An isoleucine on a helix of the sulfur reduction protein DsrE, from a Candidatus Bathyarchaeota archaeon, lies at the center of the site addressed by this 78-residue minibinder. All structures here are models, and the effects on binding are computed estimates that no experiment has checked.

Target sequence: MVKILIVISKPPSSRVVDGFYITLGIVGEVEVNIILIDDGVYCAIRGQKGLNMPSVEDCIYSLYPEARVYAYKSSLVSRGVEPIEIVEIVKTIDEDEALKLIRSSEVIINI

Starting binder: MPEFSDPFRELLLAAIRSKNSKEVLLAFELGSIPLRYGLSDEEQDELVEQFEEQRSKNEIDLEVNGKKFRVSYSRVNQ

Modelled complex:
């Protein structure tokens, strides 16, 4: 099974939501991991409002456990985001863990 | 939740299985079109055919129901 890493470096937006929906269409056929870095970590904040459409939080729960979502610790710390603010099933990872994801991935894209 | 037609889903999977980041990015850009415009299975199949004919290009021009779309790899570097 091909292992893809999807890097999200931008905050919640329609483009980011599209990326989550596309991922939902292919889970189970390829191994998907999603890493949130820089402003992308804002996608992991719980309680975001979804007006007339699923929130990023809803997408994260729909992907679990088949597509795992990770938030880069350094990006959270530099933005003052505390662990309690993060969607429960998003795992916070450090640099060593992020490097393992990158090294084990066969395809890497940034959206 | 939006649903991809079988040919469209196979296009996405084939791109990922190629292990080519350019192809995957192009496929994700293509995947946004059915989501944003609520395309039917038949309309998605039309996109798949046009995309497959042009997949070697850096810019792919598509047309469905008189609406024109462009999918481009170099978009990230603009």
């Amino acid at each position: 099974m091909v292992k893809i890493l999807i890097v999200i470096s931008k905050p919640p937006s329609s483009r980011v939501v599209d990326g989550f929906y596309i991922t939902l269409g292919i889970v189970g056929e390829v191994e998907v991991n999603i890493i949130l870095i820089d402003d992308g970590v804002y996608c992991a904040i719980r309680g975001q409002k979804g007006l007339n459409m699923p929130s990023v939080e809803d997408c994260i729960y729909s992907l679990y456990p088949e597509a795992r979502v990770y938030a880069y610790k350094s990006s959270l710390v530099s933005r003052g985001v505390e662990p309690i603010e993060i969607v429960e099933i998003v795992k916070t990872i450090d640099e060593d863990e992020a490097l393992k994801l990158i090294r084990s991935s066969e395809v890497i894209i940034n959206i | 939740m939006p649903e991809f037609s079988d040919p469209f889903r196979e296009l996405l999977l084939a791109a990922i299985r190629s292990k080519n980041s350019k192809e995957v990015l192009l496929a994700f850009e293509l995947g946004s079109i059915p989501l944003r415009y609520g395309l039917s299975d038949e309309e998605q199949d039309e996109l798949v055919e046009q995309f497959e004919e042009q997949r070697s290009k850096n810019e792919i021009d598509l047309e469905v129901n008189g609406k024109k779309f462009r999918v481009s790899y170099s978009r990230v570097n603009q």

That isoleucine, target Ile22, forms a nonpolar surface with target Ile26 and Ile109, bordered by target Arg15, Asp18, Glu29 and Glu106. The binder covers it mainly with its first two helices. Each mutant is built on the running best, initially the starting binder, and compared with it. Residues belong to the binder unless assigned to the target.

The first mutant combines Leu13Asp and Glu29Lys. Leu13 rests on target Ile26 and Glu29, while the binder's own Glu29 pairs with target Arg15. The calculation strongly disfavors the mutant and finds no reliable binding mode. Both swaps could bring like charges together, and either may be responsible.

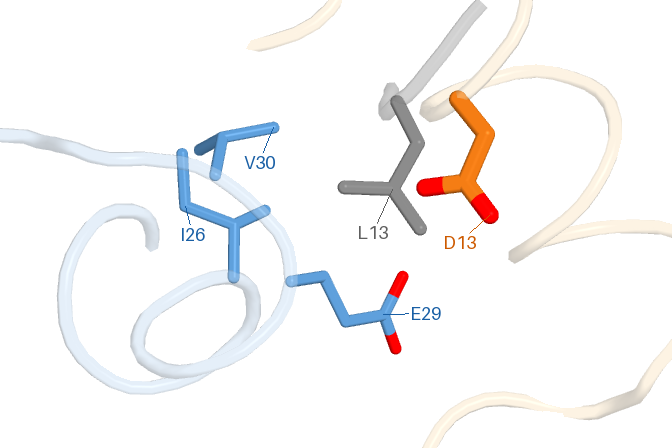
Leu13Asp beside target Ile26, Glu29 and Val30, with the old side chain gray, the new one orange and target residues blue. These views use one predicted model apiece and draw its polar contacts as dashes; the text follows the consensus of the predictions, so the two can differ.

Leu12Ala and Arg75Gln replace a leucine lying against target Ile22 and Ile26 and an arginine near the like-charged target Arg15. This mutant scores far below the running best. Ala12 only grazes target Ile26, Gln75 makes no lasting contact, and Ile16, Ser32 and Leu35 lose contacts. Lost nonpolar packing probably outweighs any relief of repulsion.

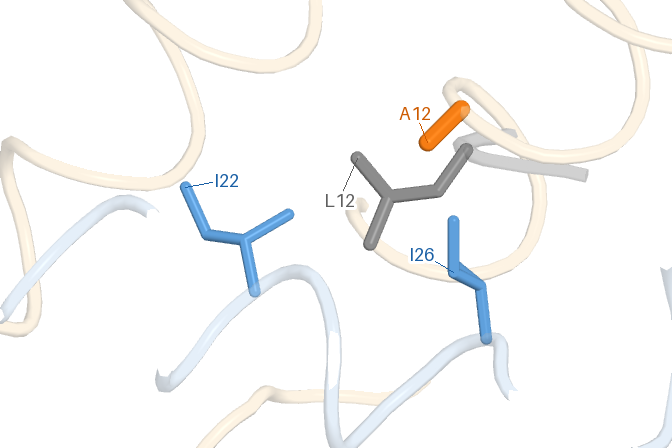
Leu12Ala with target Ile22 and Ile26.

Lys19Gly is paired with Arg36Asp. Lys19 lies along target Val2 and Val107 and forms a salt bridge with target Glu106; Arg36 bonds to target Ser14 and Asp18. The pair is computed to be highly unfavorable. Gly19 loses its hold, Asp36 sits near target Asp18, and Ser32 loses its hydrogen bond. Removing the lysine's packing and charge together is a plausible cause.

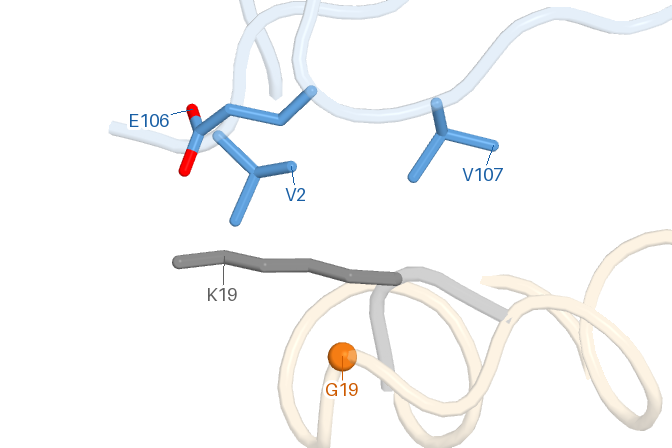
Lys19Gly with target Val2, Glu106 and Val107.

Phe28Tyr, Gly31Leu and Leu35Tyr enlarge three residues of the second helix. Phe28 contacts target Ile6, Ile22 and Ile109, Gly31 skims target Ile22, and Leu35 covers target Asp18, Tyr21 and Ile22. The combination is strongly disfavored by the calculation. Tyr28 hydrogen-bonds to target Thr23 and Leu31 reaches target Ile22, but Tyr35 keeps only target Tyr21, and Leu12, Ile16 and Leu25 lose packing. The added bulk may pry the helices off the surface.

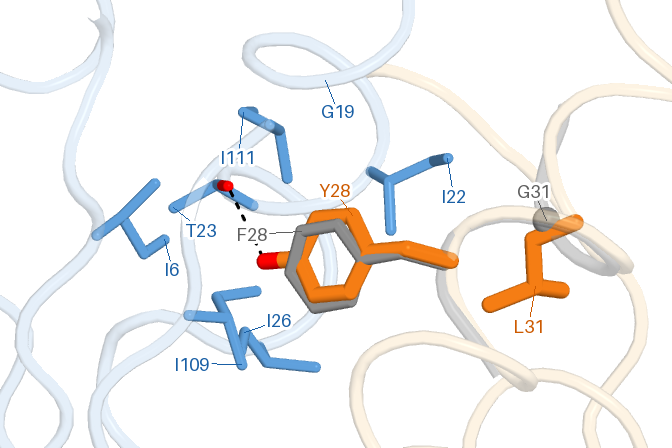
Phe28Tyr and Gly31Leu with target Ile6, Gly19, Ile22, Thr23 and Ile109.

Ile16Leu alters a residue nestled among target Val2, Ile4, Ile26 and Val30, while Arg36His alters the partner of target Ser14 and Asp18. The mutant scores below the running best. His36 hydrogen-bonds to both partners without the salt bridge, and Leu16 misses target Val2. Val24 gains target Ile4, but Leu12 and Ser21 lose contacts, suggesting that the altered branching shifts nearby packing.

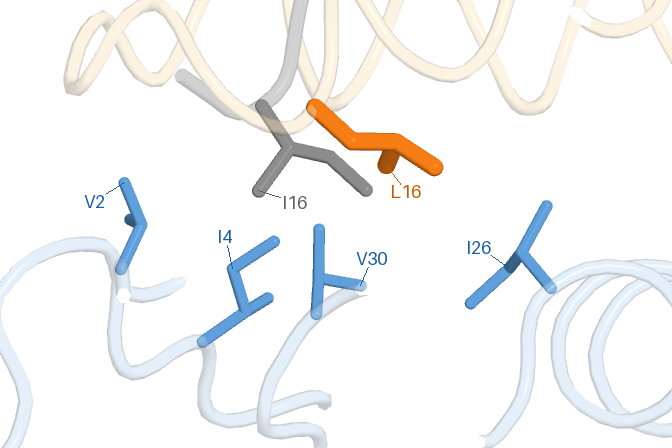
Ile16Leu among target Val2, Ile4, Ile26 and Val30.

Arg9Lys, Leu13Lys and Leu35Asp come next. Arg9 hydrogen-bonds to the backbone of target Gly25, Leu13 contacts target Ile26 and Glu29, and Leu35 spans target Asp18, Tyr21 and Ile22. The computed effect is very unfavorable. Lys9 hardly reaches the target, Asp35 disengages, and Lys13 leaves target Ile26, pairing with target Glu29 as Arg17 loses that salt bridge. Two leucine contacts appear to be sacrificed for no net gain in ion pairs.

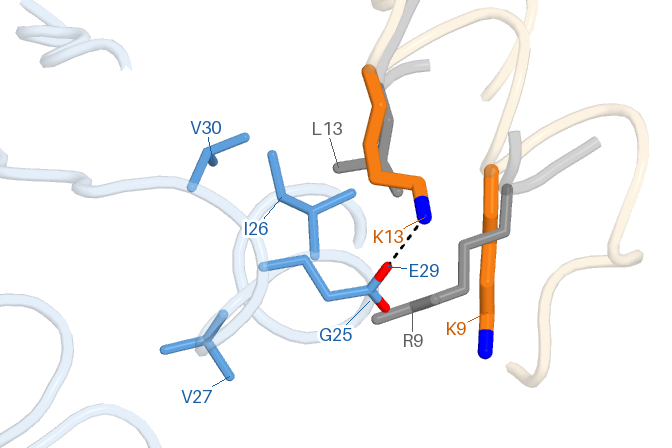
Leu13Lys and Arg9Lys with target Gly25, Ile26 and Glu29.

Phe4Leu shrinks a loop residue touching target Ile22 and Gly25, and Glu53Lys reverses a charge with no regular target contact. The calculation favors this mutant, which becomes the running best. Leu4 retains target Ile22 and Phe8 now joins it, perhaps using the freed space, while Lys53 stays uninvolved. Leu12, Ile16 and Leu25 each lose a contact, so the contacts do not fully explain the gain.

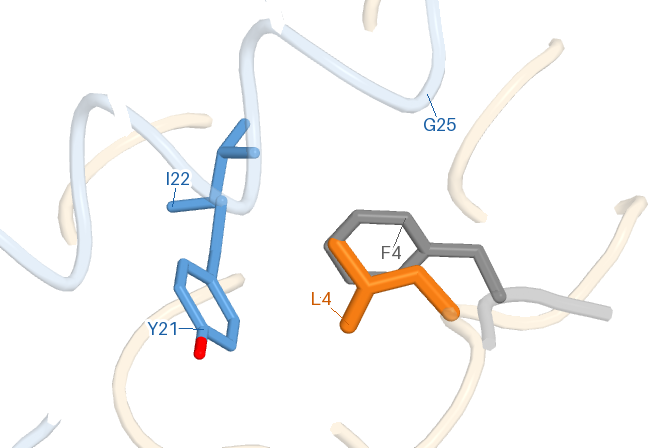
Phe4Leu with target Tyr21, Ile22 and Gly25.

Leu4Tyr, Leu12Ala and Phe28Glu change residues resting, respectively, on target Ile22, on target Ile26, and among target Ile6, Gly19, Ile22 and Ile109. The mutant scores far below the running best, and its placement is uncertain. Burying a carboxylate among isoleucines is probably costly, though the other swaps may contribute.

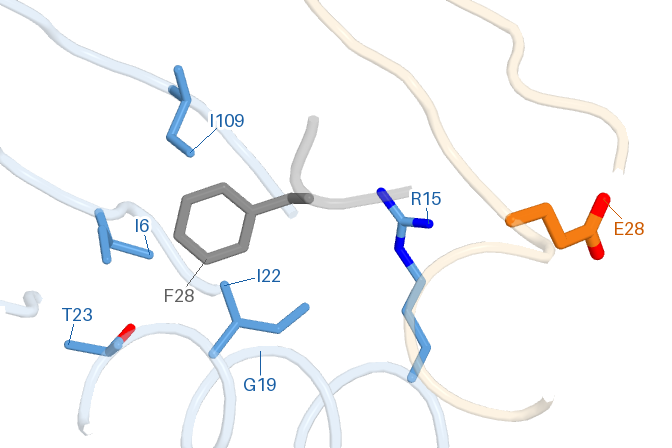
Phe28Glu, overlaid on the earlier design's pose, with target Ile6, Gly19, Ile22 and Ile109.

Leu25Met, Phe28Asn and Glu29Leu alter a light contact with target Arg15 and residues 109 to 111, the ring beside target Ile22, and the salt bridge to target Arg15. Together they are strongly disfavored by the calculation. No dependable complex emerges, plausibly because aromatic packing and an ion pair disappear at once.

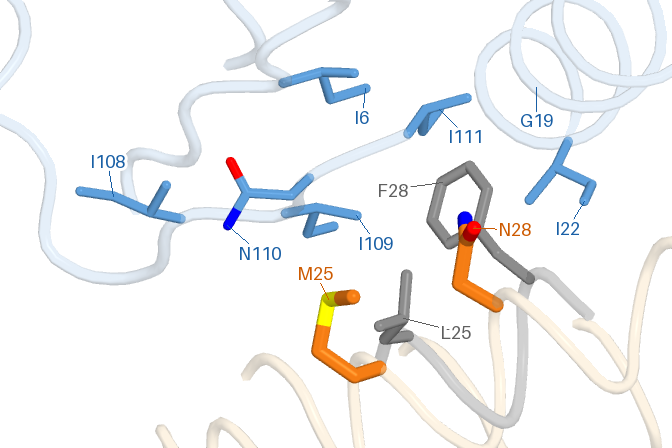
Phe28Asn and Leu25Met with target Ile22, Ile109, Asn110 and Ile111.

Met1Tyr and Leu4Phe replace residues on target Tyr21 and Ile22, respectively, and Leu25Met again changes the loosely engaged leucine. This set is computed to be highly unfavorable. Tyr1 adds target Pro54, Phe4 regains target Gly25, and Met25 settles against target Ile109, Asn110 and Ile111. Phe8 leaves target Ile22, suggesting competition with Phe4, but the contacts hardly account for so large a drop.

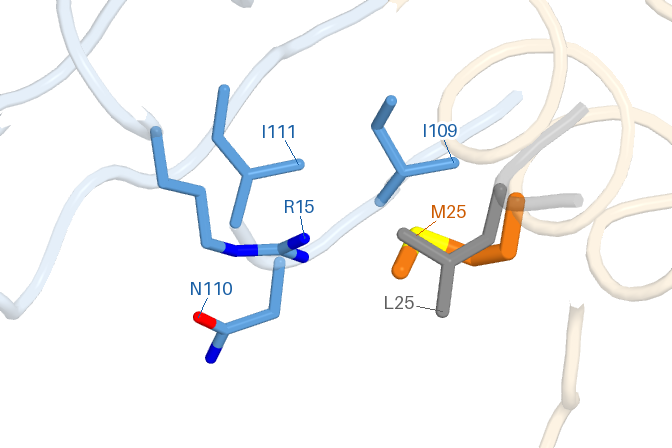
Leu25Met with target Arg15, Ile109, Asn110 and Ile111.

Leu25Gln, Glu29Asp and Arg36Asp revisit the same leucine, the partner of target Arg15, and the partner of target Ser14 and Asp18. The mutant scores above the running best and replaces it. Gln25 hydrogen-bonds to the backbone of target Asn110, Asp29 keeps the salt bridge, and Phe28 gains target Ile111, while Leu13, Ile16 and Ser21 lose contacts. An amide suits exposed backbone and may offset the repulsion between Asp36 and target Asp18. Since Asp36 is tolerated here, Lys19Gly looks the likelier cause of the earlier loss.

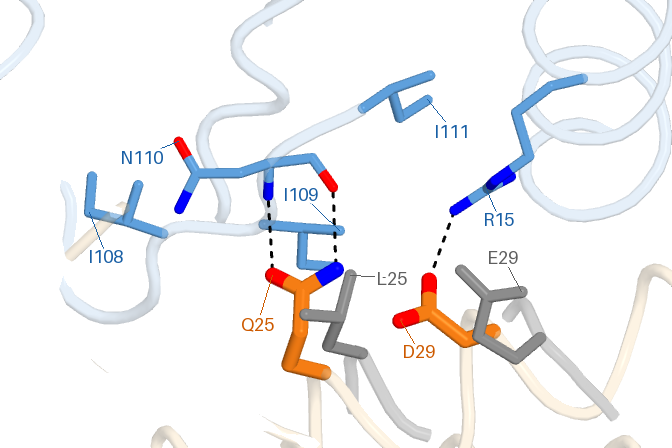
Leu25Gln and Glu29Asp with target Arg15, Ile109, Asn110 and Ile111.

Pro2Val, Arg9Leu and Ser32Tyr follow. Pro2 now has no persistent contact, Arg9 touches and hydrogen-bonds to target Gly25, and Ser32 touches target Asp18. The swaps are computed to be favorable, and all three enter the running best. Val2 stays free, Leu9 lies on target Gly25 without the hydrogen bond, and Tyr32 spreads across target Arg15, Asp18, Gly19 and Ile22, although Phe28 loses target Ile6. A ring filling the space above a glycine is a likely benefit, but it is not tested alone.

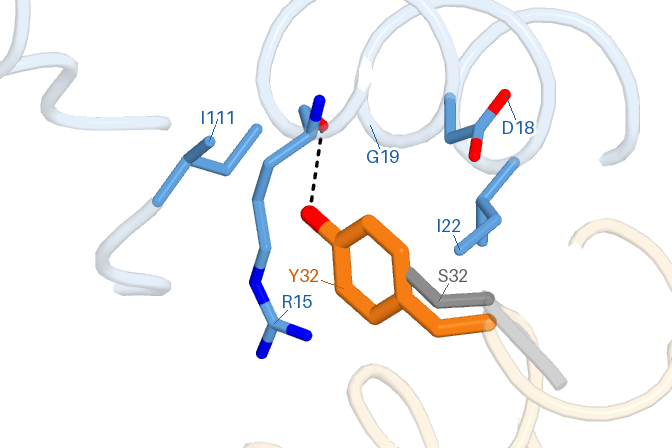
Ser32Tyr with target Arg15, Asp18, Gly19 and Ile22.

Leu13Tyr, Lys19Met and Asp36Lys change the leucine on target Ile26 and Glu29, the lysine paired with target Glu106, and the aspartate near target Asp18. The calculation disfavors the result. Tyr13 adds a hydrogen bond to the backbone of target Gly25, Lys36 finds no partner, and Phe8 slips off target Ile22. Met19 preserves the packing but not the salt bridge, hinting that charge matters there.

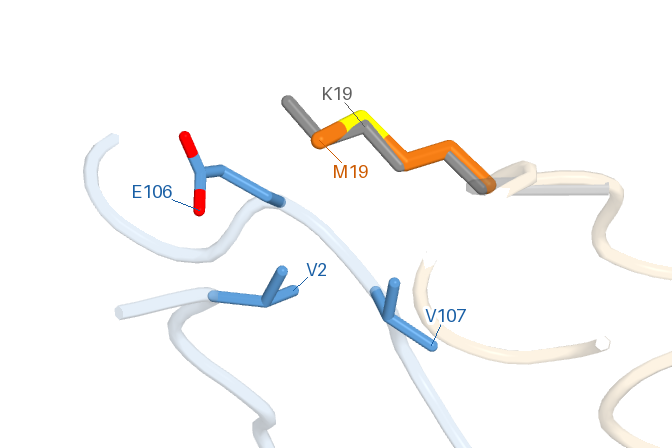
Lys19Met with target Val2, Glu106 and Val107.

Arg17Ala, Phe28Met and Asp29Glu affect the salt bridge to target Glu29, the ring among target Gly19, Ile22, Ile109 and Ile111, and the salt bridge to target Arg15. The mutant scores far below the running best and cannot be placed reliably. Glutamate served at position 29 before, so suspicion falls on the lost ring and arginine.

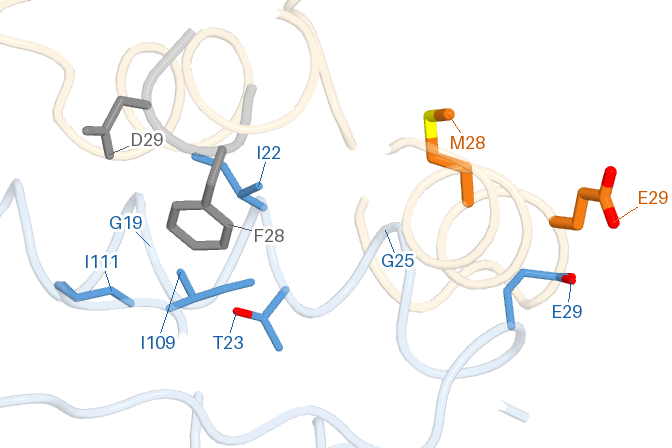
Phe28Met and Asp29Glu, overlaid on the earlier design's pose, with target Gly19, Ile22, Ile109 and Ile111.

Met1Ile changes the residue on target Tyr21, and Phe28Leu replaces the same central ring. The pair is computed to be very unfavorable, with no well-defined binding mode. Both positions stay nonpolar, so the size and flat shape of phenylalanine may be needed, although an effect of Ile1 cannot be excluded.

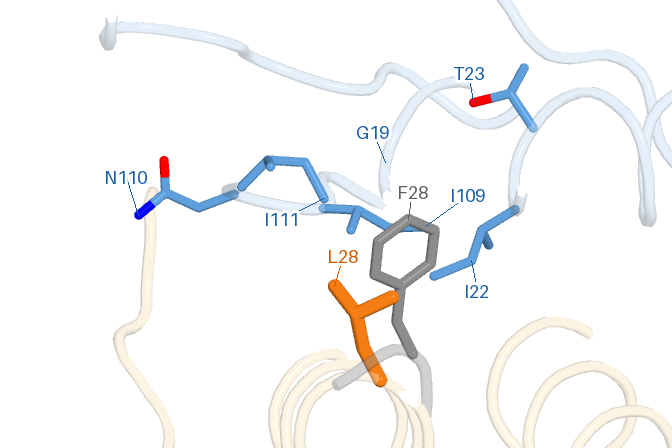
Phe28Leu with target Gly19, Ile22, Ile109 and Ile111.

Phe8Asn, Ile16Gln and Val24Asp replace residues on target Ile22, on target Val2, and on target Val107 and Ile109, respectively. The calculation strongly disfavors them and yields no trustworthy complex. Polar groups would shed water here with few bonding partners in return, and might also unsettle the binder's fold.

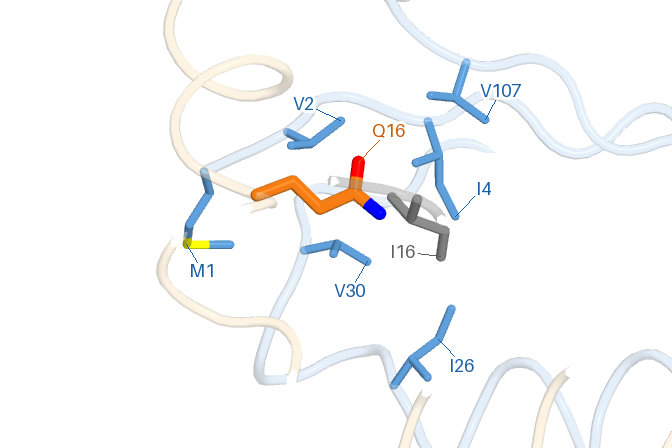
Ile16Gln, overlaid on the earlier design's pose, with target Val2, Ile4, Ile26 and Val30.

Leu13Phe, Arg17Lys and Leu35Tyr alter the contact with target Ile26 and Glu29, the salt bridge to target Glu29, and the contact with target Asp18 and Ile22. This mutant scores far below the running best. Phe13 keeps its partners, Tyr35 adds target Tyr21 and Ile16 gains target Ile4, but Lys17 disengages and Phe8 leaves target Ile22. Lysine may lack the necessary reach, and the new rings may crowd the interface.

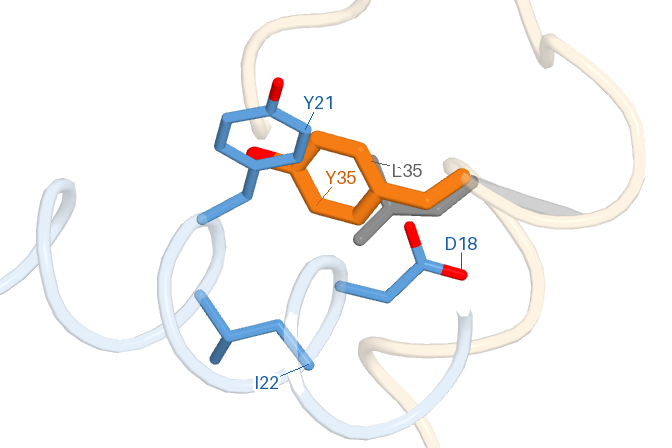
Leu35Tyr with target Asp18, Tyr21 and Ile22.

The best design overall carries Pro2Val, Phe4Leu, Arg9Leu, Leu25Gln, Glu29Asp, Ser32Tyr, Arg36Asp and Glu53Lys. It scores far above the starting binder, and its interface is predicted with confidence.

Final binder: MVELSDPFLELLLAAIRSKNSKEVQLAFDLGYIPLDYGLSDEEQDELVEQFEKQRSKNEIDLEVNGKKFRVSYSRVNQ

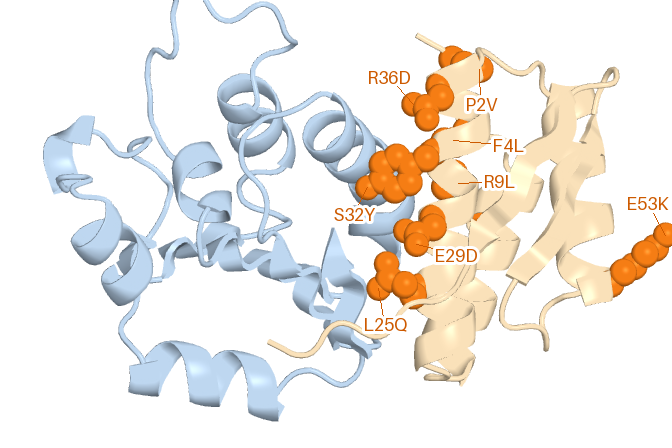
The final complex, with the target pale blue, the binder pale orange and side chains that differ from the start as orange spheres.

Because every mutant combines swaps, preferences at single positions are inferences. The predictions favor a nonpolar center built on Phe28, against target Gly19, Ile22, Ile109 and Ile111; every mutant replacing it scores far lower. Leu4, Phe8, Tyr32 and Leu35 complete the cover of target Ile22, Leu12 and Leu13 cover target Ile26, and Ile16 and Val24 meet the nonpolar edge at target Val2, Val107 and Ile109.

At the rim, the predictions favor Arg17 opposite target Glu29, Lys19 opposite target Glu106, an acid at position 29 opposite target Arg15, and Gln25 against the backbone of target Asn110. Positions 9 and 36 can give up their original polar bonds. The calculations argue against charged or undersized side chains on the nonpolar surface, larger rings at positions 4, 13 and 35, and breaking the three retained salt bridges.